# Fitting an antibody to a helical patch on a NIPSNAP protein

How can an antibody grip a surface where charged side chains, which favour water, surround small patches of alanine, threonine and tyrosine? This mostly helical site belongs to a NIPSNAP family containing protein from Labrys. All structures and binding effects here are computed predictions rather than laboratory measurements.

Target: MIYQLRIYEIFEHNKAAFHARFRDHAVRIMKTYGFDFVSLWETATPERTEFVYLLRWPDAETMKAAWDRFMADEEWQRIKNETVARDGKMVGAIEDRTMQAVDYAPVI

Starting antibody Fv: VH: QVQLVESGGNVVQPGRSLRLSCTASGFTFSDYSMHWVRQAPDKGLEWVAIIFYDSSVKFYADSVKGRFTISRDNSKDTLYLQMNSLRAEDTAVYYCAKDSRKKPPGFGMAVWGQGTTVTVSS VL: DIQMTQSPSTLSASVGDRVTITCRASQSVKSFLAWYQQKPGKAPKLLIYKASTLQSGVPSRFSGSGSGTEFTLTISGLQPDDFATYYCQQSLLTFTFGQGTKVEIK

Backbone model:
């Protein structure tokens, strides 16, 4: 069991459009490829607003396959193109960390 | 011409090992994921394993997991199946097949080899 | 594992008939479904992928429909060359085949 932490820079001027796209489209499509969401959050720092989500995977190969398939999904490609054309760039920098639980961690 | 040719099928005793090869030609091998599919005598098709275009991902059917290993050598346009701890139920014609989708798999298998026969018996 | 169930297992038909084969998945596979034809002693032949996309070189009397969990292969105007066994296969996460449907001459 491995975990993947995703941290997106998002922008105050269009974060409502970002959340609409993620909530209404991305989550559904990602789940069909086996994405398992532990939780999702928004936070702000003095430097930027961030969208954060934690994924759980049985192993690294399942994670790699799911990302390859999701990024190639024709419905998702169309939605990204349409929403970028309408609302502009909605995601800035992306941080990605693959993690293993330490043996004293609570079960999640 | 797009072509796949399997080799290495044989008659072996239970518990032994065998290595199958599949040589590809007529397409950019490193752009496509590759499969092994088997068919026991008078039975249906059974998917065995996939290896992704860049070898980064391998998946196996539960029936062969832990015993079979799929691999590829993109410099030789060749797919392999290492079969260990063979059982009578592994007796089948083994096909290699090319996934039709460039990069991640999922558009069916348009190109198949002619198959190589593996027989596991005492 | 996603299980694929075909019906019927065997089908008797005459040249010219309209034939329908159904495939059901144990969970949604979206449109990641393929149909194959196999004749004795030969490798399978891809007919349909992405549920309804006809493979190049396949006659237009073959068509596929469905999404999610229920899919149909239709042969309109069955020809002598169409007597064979047909398999569905999901390709969403793994690559499970259905058990096959044999189409025989009546």
């Amino acid at each position: 069991m491995i975990y993947q932490l995703r941290i997106y820079e998002i922008f105050e001027h269009n974060k409502a459009a970002f959340h609409a796209r993620f909530r209404d489209h991305a989550v559904r499509i990602m789940k069909t490829y086996g994405f398992d969401f532990v939780s999702l959050w928004e936070t702000a720092t003095p430097e930027r607003t961030e969208f954060v989500y934690l994924l759980r995977w049985p192993d690294a190969e399942t994670m790699k396959a799911a990302w390859d398939r999701f990024m190639a999904d024709e419905e998702w490609q169309r939605i990204k193109n349409e929403t970028v054309a309408r609302d502009g760039k909605m995601v800035g920098a992306i941080e990605d960390r693959t993690m293993q639980a330490v043996d004293y961690a609570p079960v999640i | 011409q797009v072509q796949l040719v399997e080799s290495g099928g044989n008659v072996v005793q239970p518990g032994r090992s065998l290595r199958l090869s599949c040589t590809a030609s007529g397409f950019t091998f490193s752009d496509y994921s590759m499969h092994w599919v088997r068919q026991a005598p008078d039975k249906g098709l059974e998917w065995v394993a996939i290896i992704f275009y860049d070898s980064s991902v391998k998946f196996y059917a539960d029936s062969v997991k832990g015993r079979f290993t799929i691999s590829r050598d993109n410099s030789k346009d060749t797919l392999y199946l290492q079969m260990n701890s063979l059982r009578a139920e592994d007796t089948a014609v083994y096909y290699c097949a090319k996934d039709s989708r460039k990069k991640p798999p999922g558009f069916g298998m348009a190109v198949w080899g002619q198959g190589t026969t593996v027989t596991v018996s005492s | 594992d996603i299980q694929m169930t075909q019906s019927p297992s065997t089908l008797s038909a005459s040249v010219g008939d309209r034939v329908t084969i159904t495939c059901r998945a144990s969970q949604s596979v979206k449109s990641f479904l393929a149909w194959y034809q196999q004749k004795p002693g030969k490798a399978p032949k891809l007919l349909i992928y992405k549920a309804s996309t006809l493979q190049s070189g396949v006659p237009s009397r073959f068509s596929g429909s469905g999404s999610g969990t229920e899919f149909t292969l239709t042969i309109s105007g069955l020809q002598p060359d169409d007597f064979a066994t047909y398999y569905c296969q999901q390709s969403l996460l793994t690559f499970t085949f259905g058990q096959g449907t044999k189409v025989e001459i009546k």

Numbering runs sequentially along each chain. Antibody residues are marked heavy or light, and unmarked residues are the target's. Each mutant is built on the baseline, the best design so far.

## The heavy loops and CDR-L3

Q: Assume heavy F52->W, heavy P104->L and light L92->I are introduced. Is binding predicted to drop?

A: No, it is predicted to rise, and all three enter the baseline. In CDR-H2, the larger tryptophan reaches D68 as well as A65. In CDR-H3, leucine keeps only D68 of proline's partners D68, R69 and A72. In CDR-L3, isoleucine adds T32 to its Y33 contact. The new packing may outweigh lost polar bonds to K64, D68 and A72, but no replacement can be credited alone.

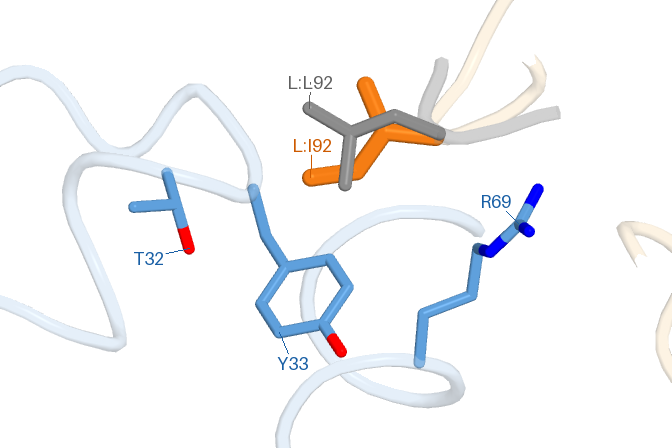
Light L92->I beside target T32, Y33 and R69, with the old side chain gray, the new orange and target residues blue. Here and below, any dashes link polar atoms that lie close in one sampled model; the text goes by what most predictions agree on, which may be fewer bonds.

Q: Does heavy P105->A with light I92->L favour binding or disfavour it?

A: It is predicted to disfavour it, so the baseline stays. Both positions keep their backbone hydrogen bonds to R69, but light L92 loses T32. That loss, or a looser CDR-H3 without proline, may be responsible.

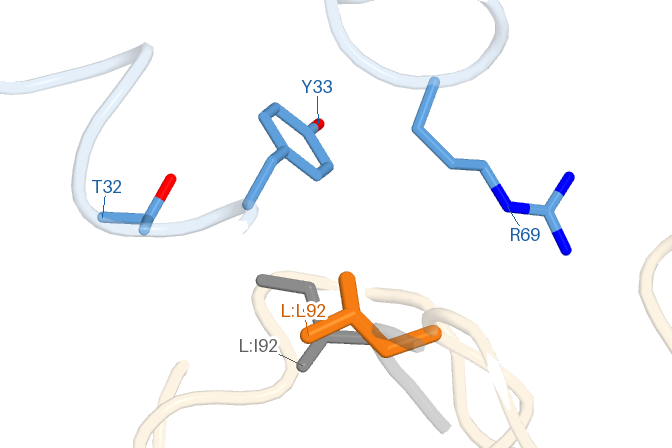
Light I92->L near target T32, Y33 and R69.

Q: Following light S91->K, how does the mutant compare with the baseline?

A: It is predicted to bind worse and is dropped. This CDR-L3 position still bonds to R69 through the backbone, while light L93 leaves Y33. A long, positive lysine may sit poorly near the target's arginine.

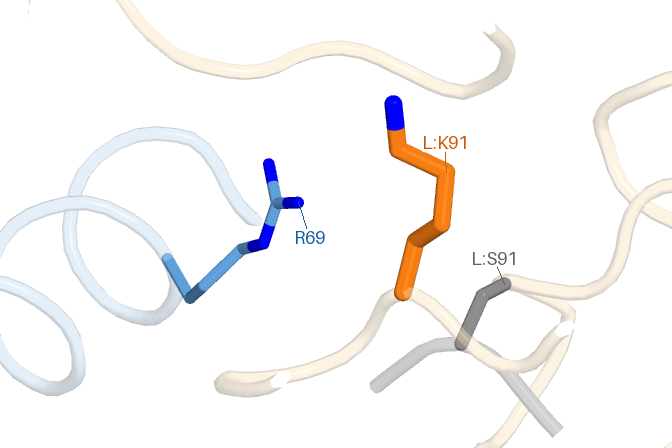
Light S91->K with target R69.

## CDR-L1 and the surrounding loops

Q: How does light K30->T rate for affinity: positive, negative or null?

A: Null, the prediction suggests, and the baseline keeps lysine. The shorter threonine in CDR-L1 retains T32 but gives up Y33 and salt bridges to D73 and E75. Relief from repulsion by R28, or new heavy-chain contacts, may compensate.

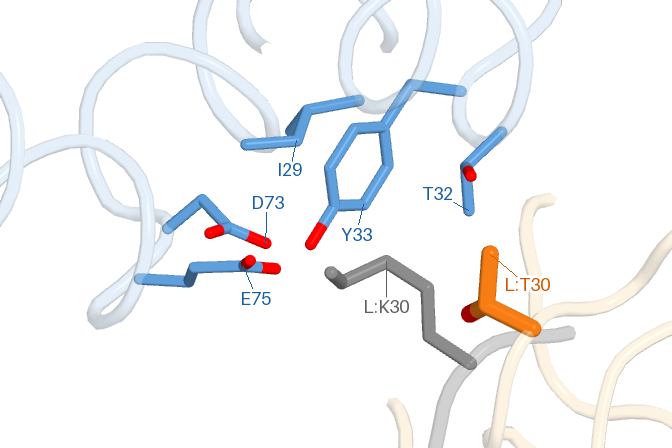
Light K30->T among target I29, T32, Y33, D73 and E75.

Q: Are heavy S56->N, light S91->K and light L93->D likely to strengthen binding?

A: No, predicted binding is far weaker, and no reliable bound structure emerges. In the baseline, heavy S56 meets K64, and light L93 lies against Y33 and A65. Burying aspartate there could be costly, on top of the already unfavourable lysine.

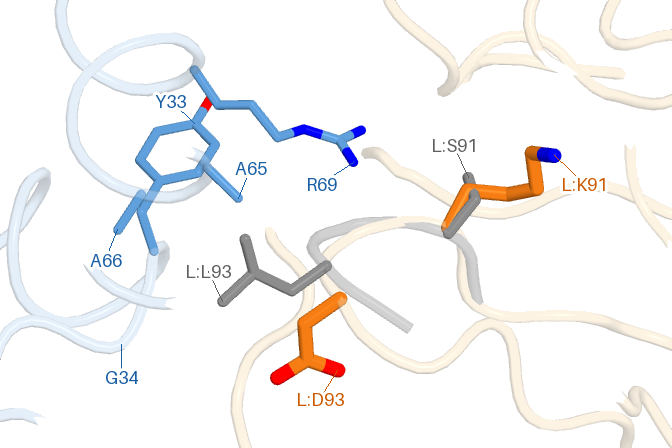
Light L93->D and light S91->K, laid onto the baseline's pose, with target Y33, G34, A65, A66 and R69.

Q: Assume light F32->L and light T94->I are introduced. Is binding predicted to drop?

A: No, it is predicted to rise, and both are carried forward. Leucine in CDR-L1 keeps the Y33 contact, while light 94 in CDR-L3 has no lasting partner before or after. Heavy W52 gains R69, and hydrogen bonds form from heavy K58 to E61 and heavy R101 to A72, so the whole interface may settle better.

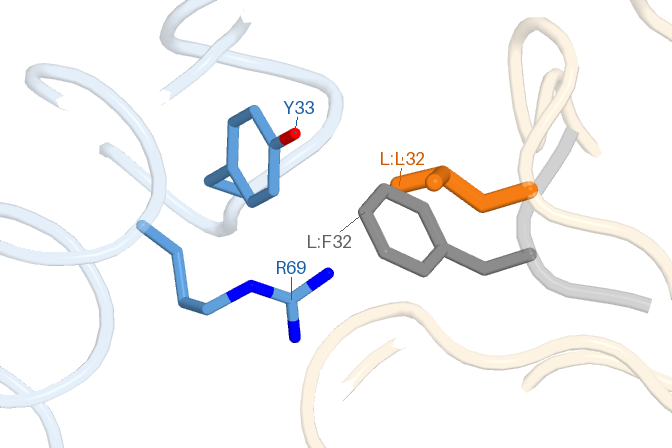
Light F32->L beside target Y33 and R69.

Q: Does light S91->G favour binding or disfavour it?

A: It favours predicted binding and joins the baseline. The backbone bond to R69 remains, and heavy P105 now rests against that arginine, although heavy S56 eases off K64. Removing the side chain may give the loops room or flexibility to close around R69.

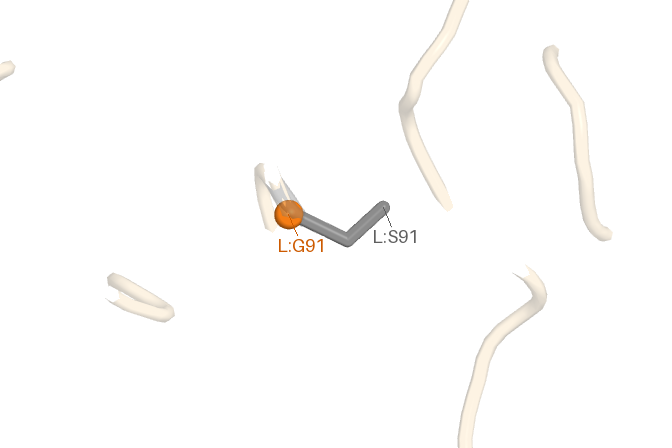
Light S91->G, with no target residue near enough to draw.

## CDR-H2 and the two CDR3 loops

Q: Following heavy S56->I, how does binding compare with the baseline?

A: It is predicted to be worse, so serine stays in CDR-H2. Isoleucine presses on K64, which serine only grazes, and heavy D54 gains a salt bridge there. However, heavy V57 loses E61 and A65, and heavy P105 loses its packing against R69. The added bulk may unseat other contacts.

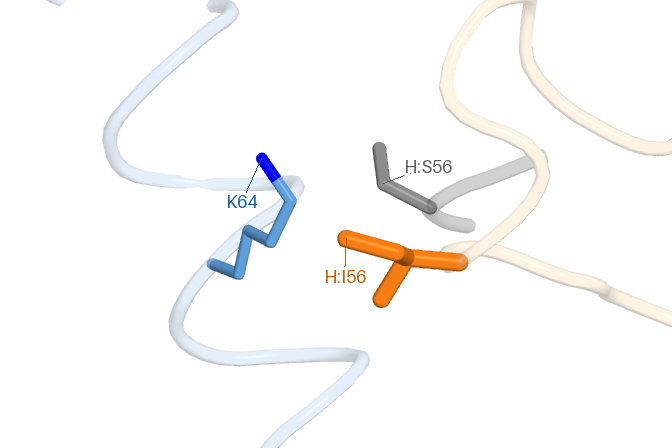
Heavy S56->I next to target K64.

Q: Is heavy W52->F with heavy R101->I positive, negative or null for affinity?

A: Strongly negative in the prediction, with no dependable placement on the target. A smaller ring probably covers less of A65, D68 and R69, and isoleucine's side chain cannot make arginine's hydrogen bond from CDR-H3 to the A72 backbone. Either could matter.

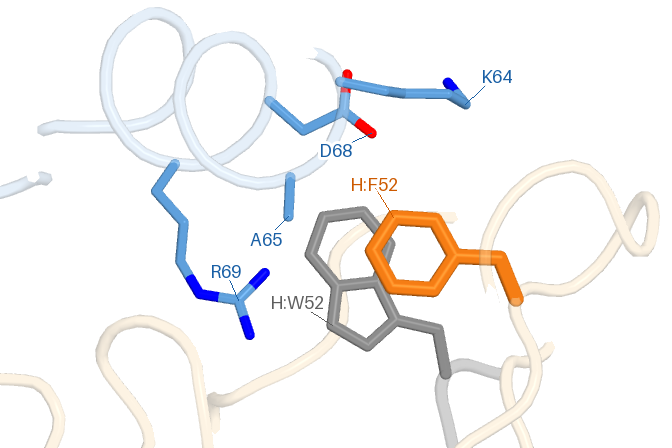
Heavy W52->F with target K64, A65, D68 and R69.

Q: Are heavy R101->P, light S28->P and light I92->A likely to strengthen binding?

A: No, they are predicted to weaken it greatly. Heavy P101 loses the A72 bond, light A92 no longer reaches T32 or Y33, and heavy P105 releases R69. Light 28 in CDR-L1 only skims T32 either way, making the other replacements likelier causes.

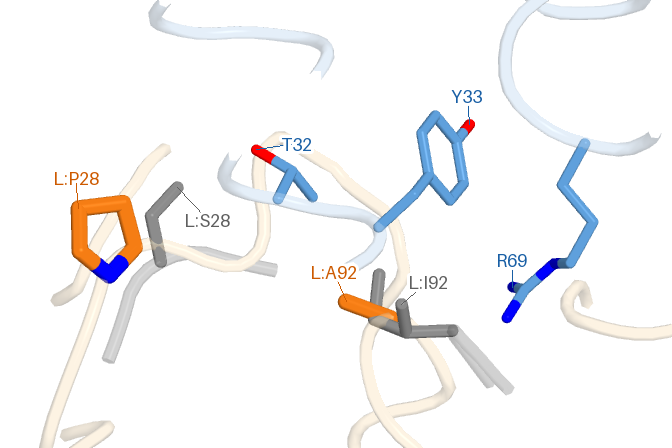
Light I92->A and light S28->P near target T32, Y33 and R69.

Q: Assume heavy K58->R, light G91->N and light F95->W are introduced. Is binding predicted to drop?

A: Yes, it is predicted to drop. Heavy 58 in CDR-H2 and light 91 keep their backbone bonds, and light 95 in CDR-L3 still only brushes R69. These contacts explain little, though added bulk might account for light L93 leaving A65 and heavy V57 leaving E61.

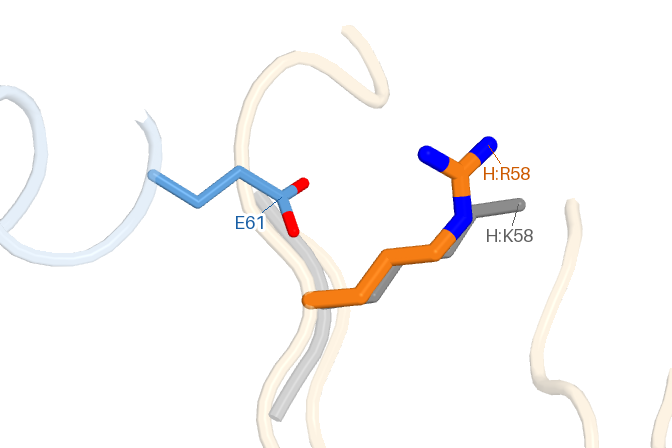
Heavy K58->R beside target E61.

## Around target Y33 and A65

Q: Does light L32->M favour binding or disfavour it?

A: It disfavours modelled binding, so leucine stays. Methionine only grazes Y33 and R69, and heavy-chain contacts with E61, R69 and A72 are lost. Branched leucine seems to fit Y33 better than this flexible, unbranched chain.

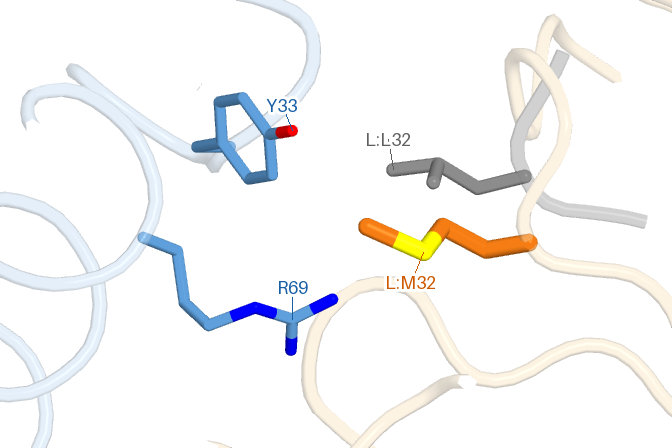
Light L32->M with target Y33 and R69.

Q: Following heavy F107->Y, light G91->F and light L93->R, how does the mutant compare with the baseline?

A: It is predicted to bind far worse, in a different orientation. Light R93 trades leucine's packing on A65, A66 and R69 for Y33 and a D73 salt bridge. Heavy 107 in CDR-H3 moves from near E74 to E61 and A65. Bulk and charge in CDR-L3 may disrupt the earlier fit.

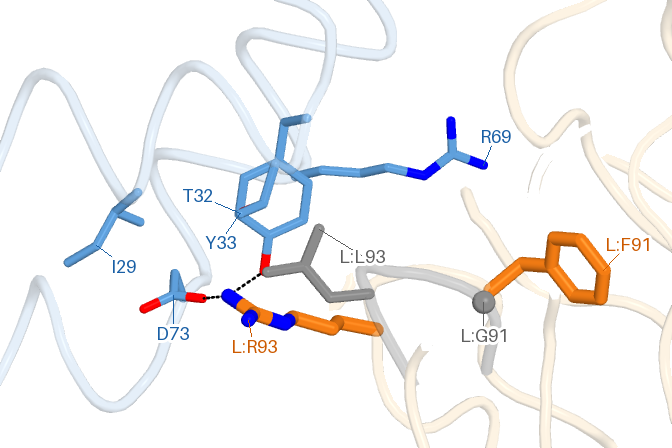
Light L93->R and light G91->F, with the baseline laid onto the new pose, near target I29, T32, Y33, R69 and D73.

Q: How do heavy F59->Q, heavy G106->A and light L32->R rate for affinity?

A: Strongly negative, as computed, and the bound arrangement is uncertain. Glutamine removes a CDR-H2 ring that covers T62 and A65, arginine puts charge where leucine meets Y33, and alanine may restrict CDR-H3 near R69. Their effects cannot be separated.

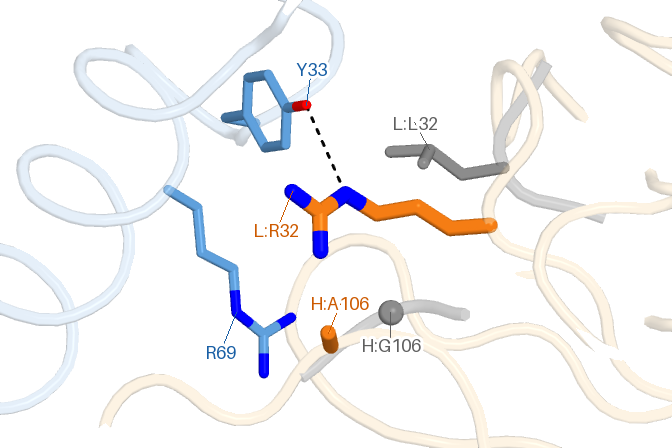
Light L32->R and heavy G106->A beside target Y33 and R69.

Q: Are heavy S56->R, heavy F59->W and light L32->V likely to strengthen binding?

A: No, binding is expected to be much weaker. With no trustworthy structure, explanations are guesses: arginine may repel K64, tryptophan may crowd T62 and A65, and valine may fall short of Y33.

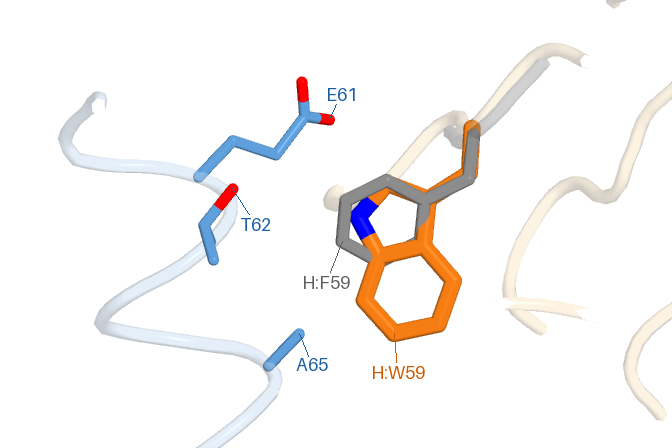
Heavy F59->W, laid onto the baseline's pose, with target E61, T62 and A65.

Q: Assume light L32->P is introduced. Is binding predicted to drop?

A: Yes, it is predicted to drop sharply. Proline loses Y33 and hardly reaches R69, while heavy F59 lets go of T62. The short ring probably cannot fill leucine's space and may distort CDR-L1.

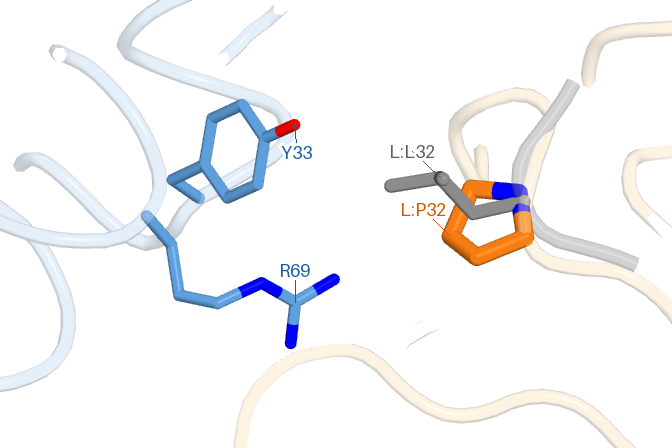
Light L32->P near target Y33 and R69.

Q: Do heavy L104->P, light L32->F and light I92->L favour binding or disfavour it?

A: These returns to starting residues strongly disfavour predicted binding. Heavy P104 exchanges D68 for A72, light F32 adds R69, and light L92 loses T32. CDR-H2 also sheds contacts with E61, A65 and R69, suggesting a poorer overall fit.

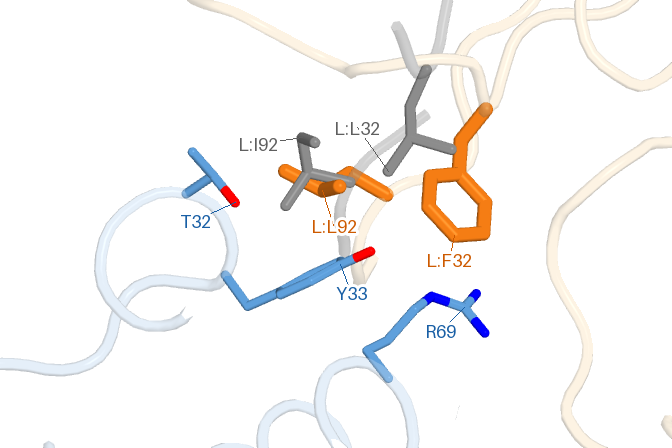
Light I92->L and light L32->F with target T32, Y33 and R69.

Q: Following light L32->Y and light I92->R, how does binding compare with the baseline?

A: It is predicted to be far worse. Tyrosine hydrogen-bonds to Y33 and arginine to the T32 backbone, but light 92 loses Y33, heavy W52 loses R69, and heavy V57 loses E61 and A65. The new bonds apparently cannot repay the lost packing.

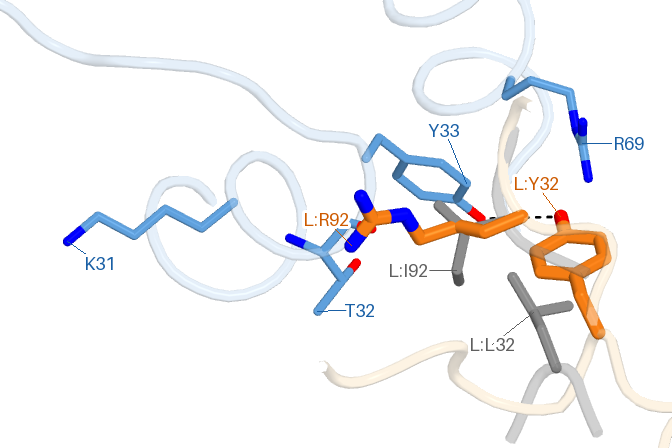
Light I92->R and light L32->Y among target K31, T32, Y33 and R69.

## The whole interface

The best design carries heavy F52->W and P104->L with light F32->L, S91->G, L92->I and T94->I. It is predicted to bind far better than the start, through a confidently modelled interface.

Final antibody Fv: VH: QVQLVESGGNVVQPGRSLRLSCTASGFTFSDYSMHWVRQAPDKGLEWVAIIWYDSSVKFYADSVKGRFTISRDNSKDTLYLQMNSLRAEDTAVYYCAKDSRKKLPGFGMAVWGQGTTVTVSS VL: DIQMTQSPSTLSASVGDRVTITCRASQSVKSLLAWYQQKPGKAPKLLIYKASTLQSGVPSRFSGSGSGTEFTLTISGLQPDDFATYYCQQGILIFTFGQGTKVEIK

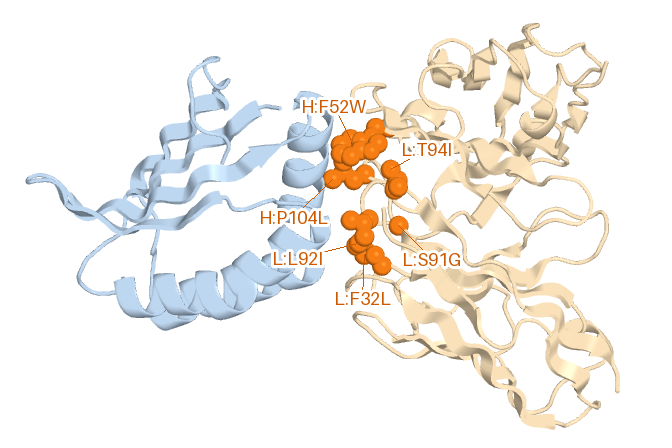
The final complex, with the target pale blue, the antibody pale orange and side chains that differ from the start as orange spheres.

The predictions favour nonpolar packing in two areas. Around target T32 and Y33, they prefer branched side chains, with leucine at light 32 and isoleucine at light 92. Along target E61 to R69, the favoured design uses aromatic heavy W52 and F59 and aliphatic heavy V57, heavy L104 and light L93. Much of this evidence comes from combined replacements, whereas glycine at light 91 is favoured on its own.

Polar contacts complete the fit. Heavy P105, light G91 and light I92 make backbone hydrogen bonds to R69, heavy K58 makes one to E61, and heavy R101 reaches the A72 backbone. Light K30 and K50 form salt bridges, though light K30 appears replaceable by threonine.

The predictions argue against bulk at light 91 or heavy 56, against methionine or proline at light 32 and, less certainly, against charge at light 32, 92 or 93. At this site, they favour keeping the existing packing over trading it for extra polar bonds.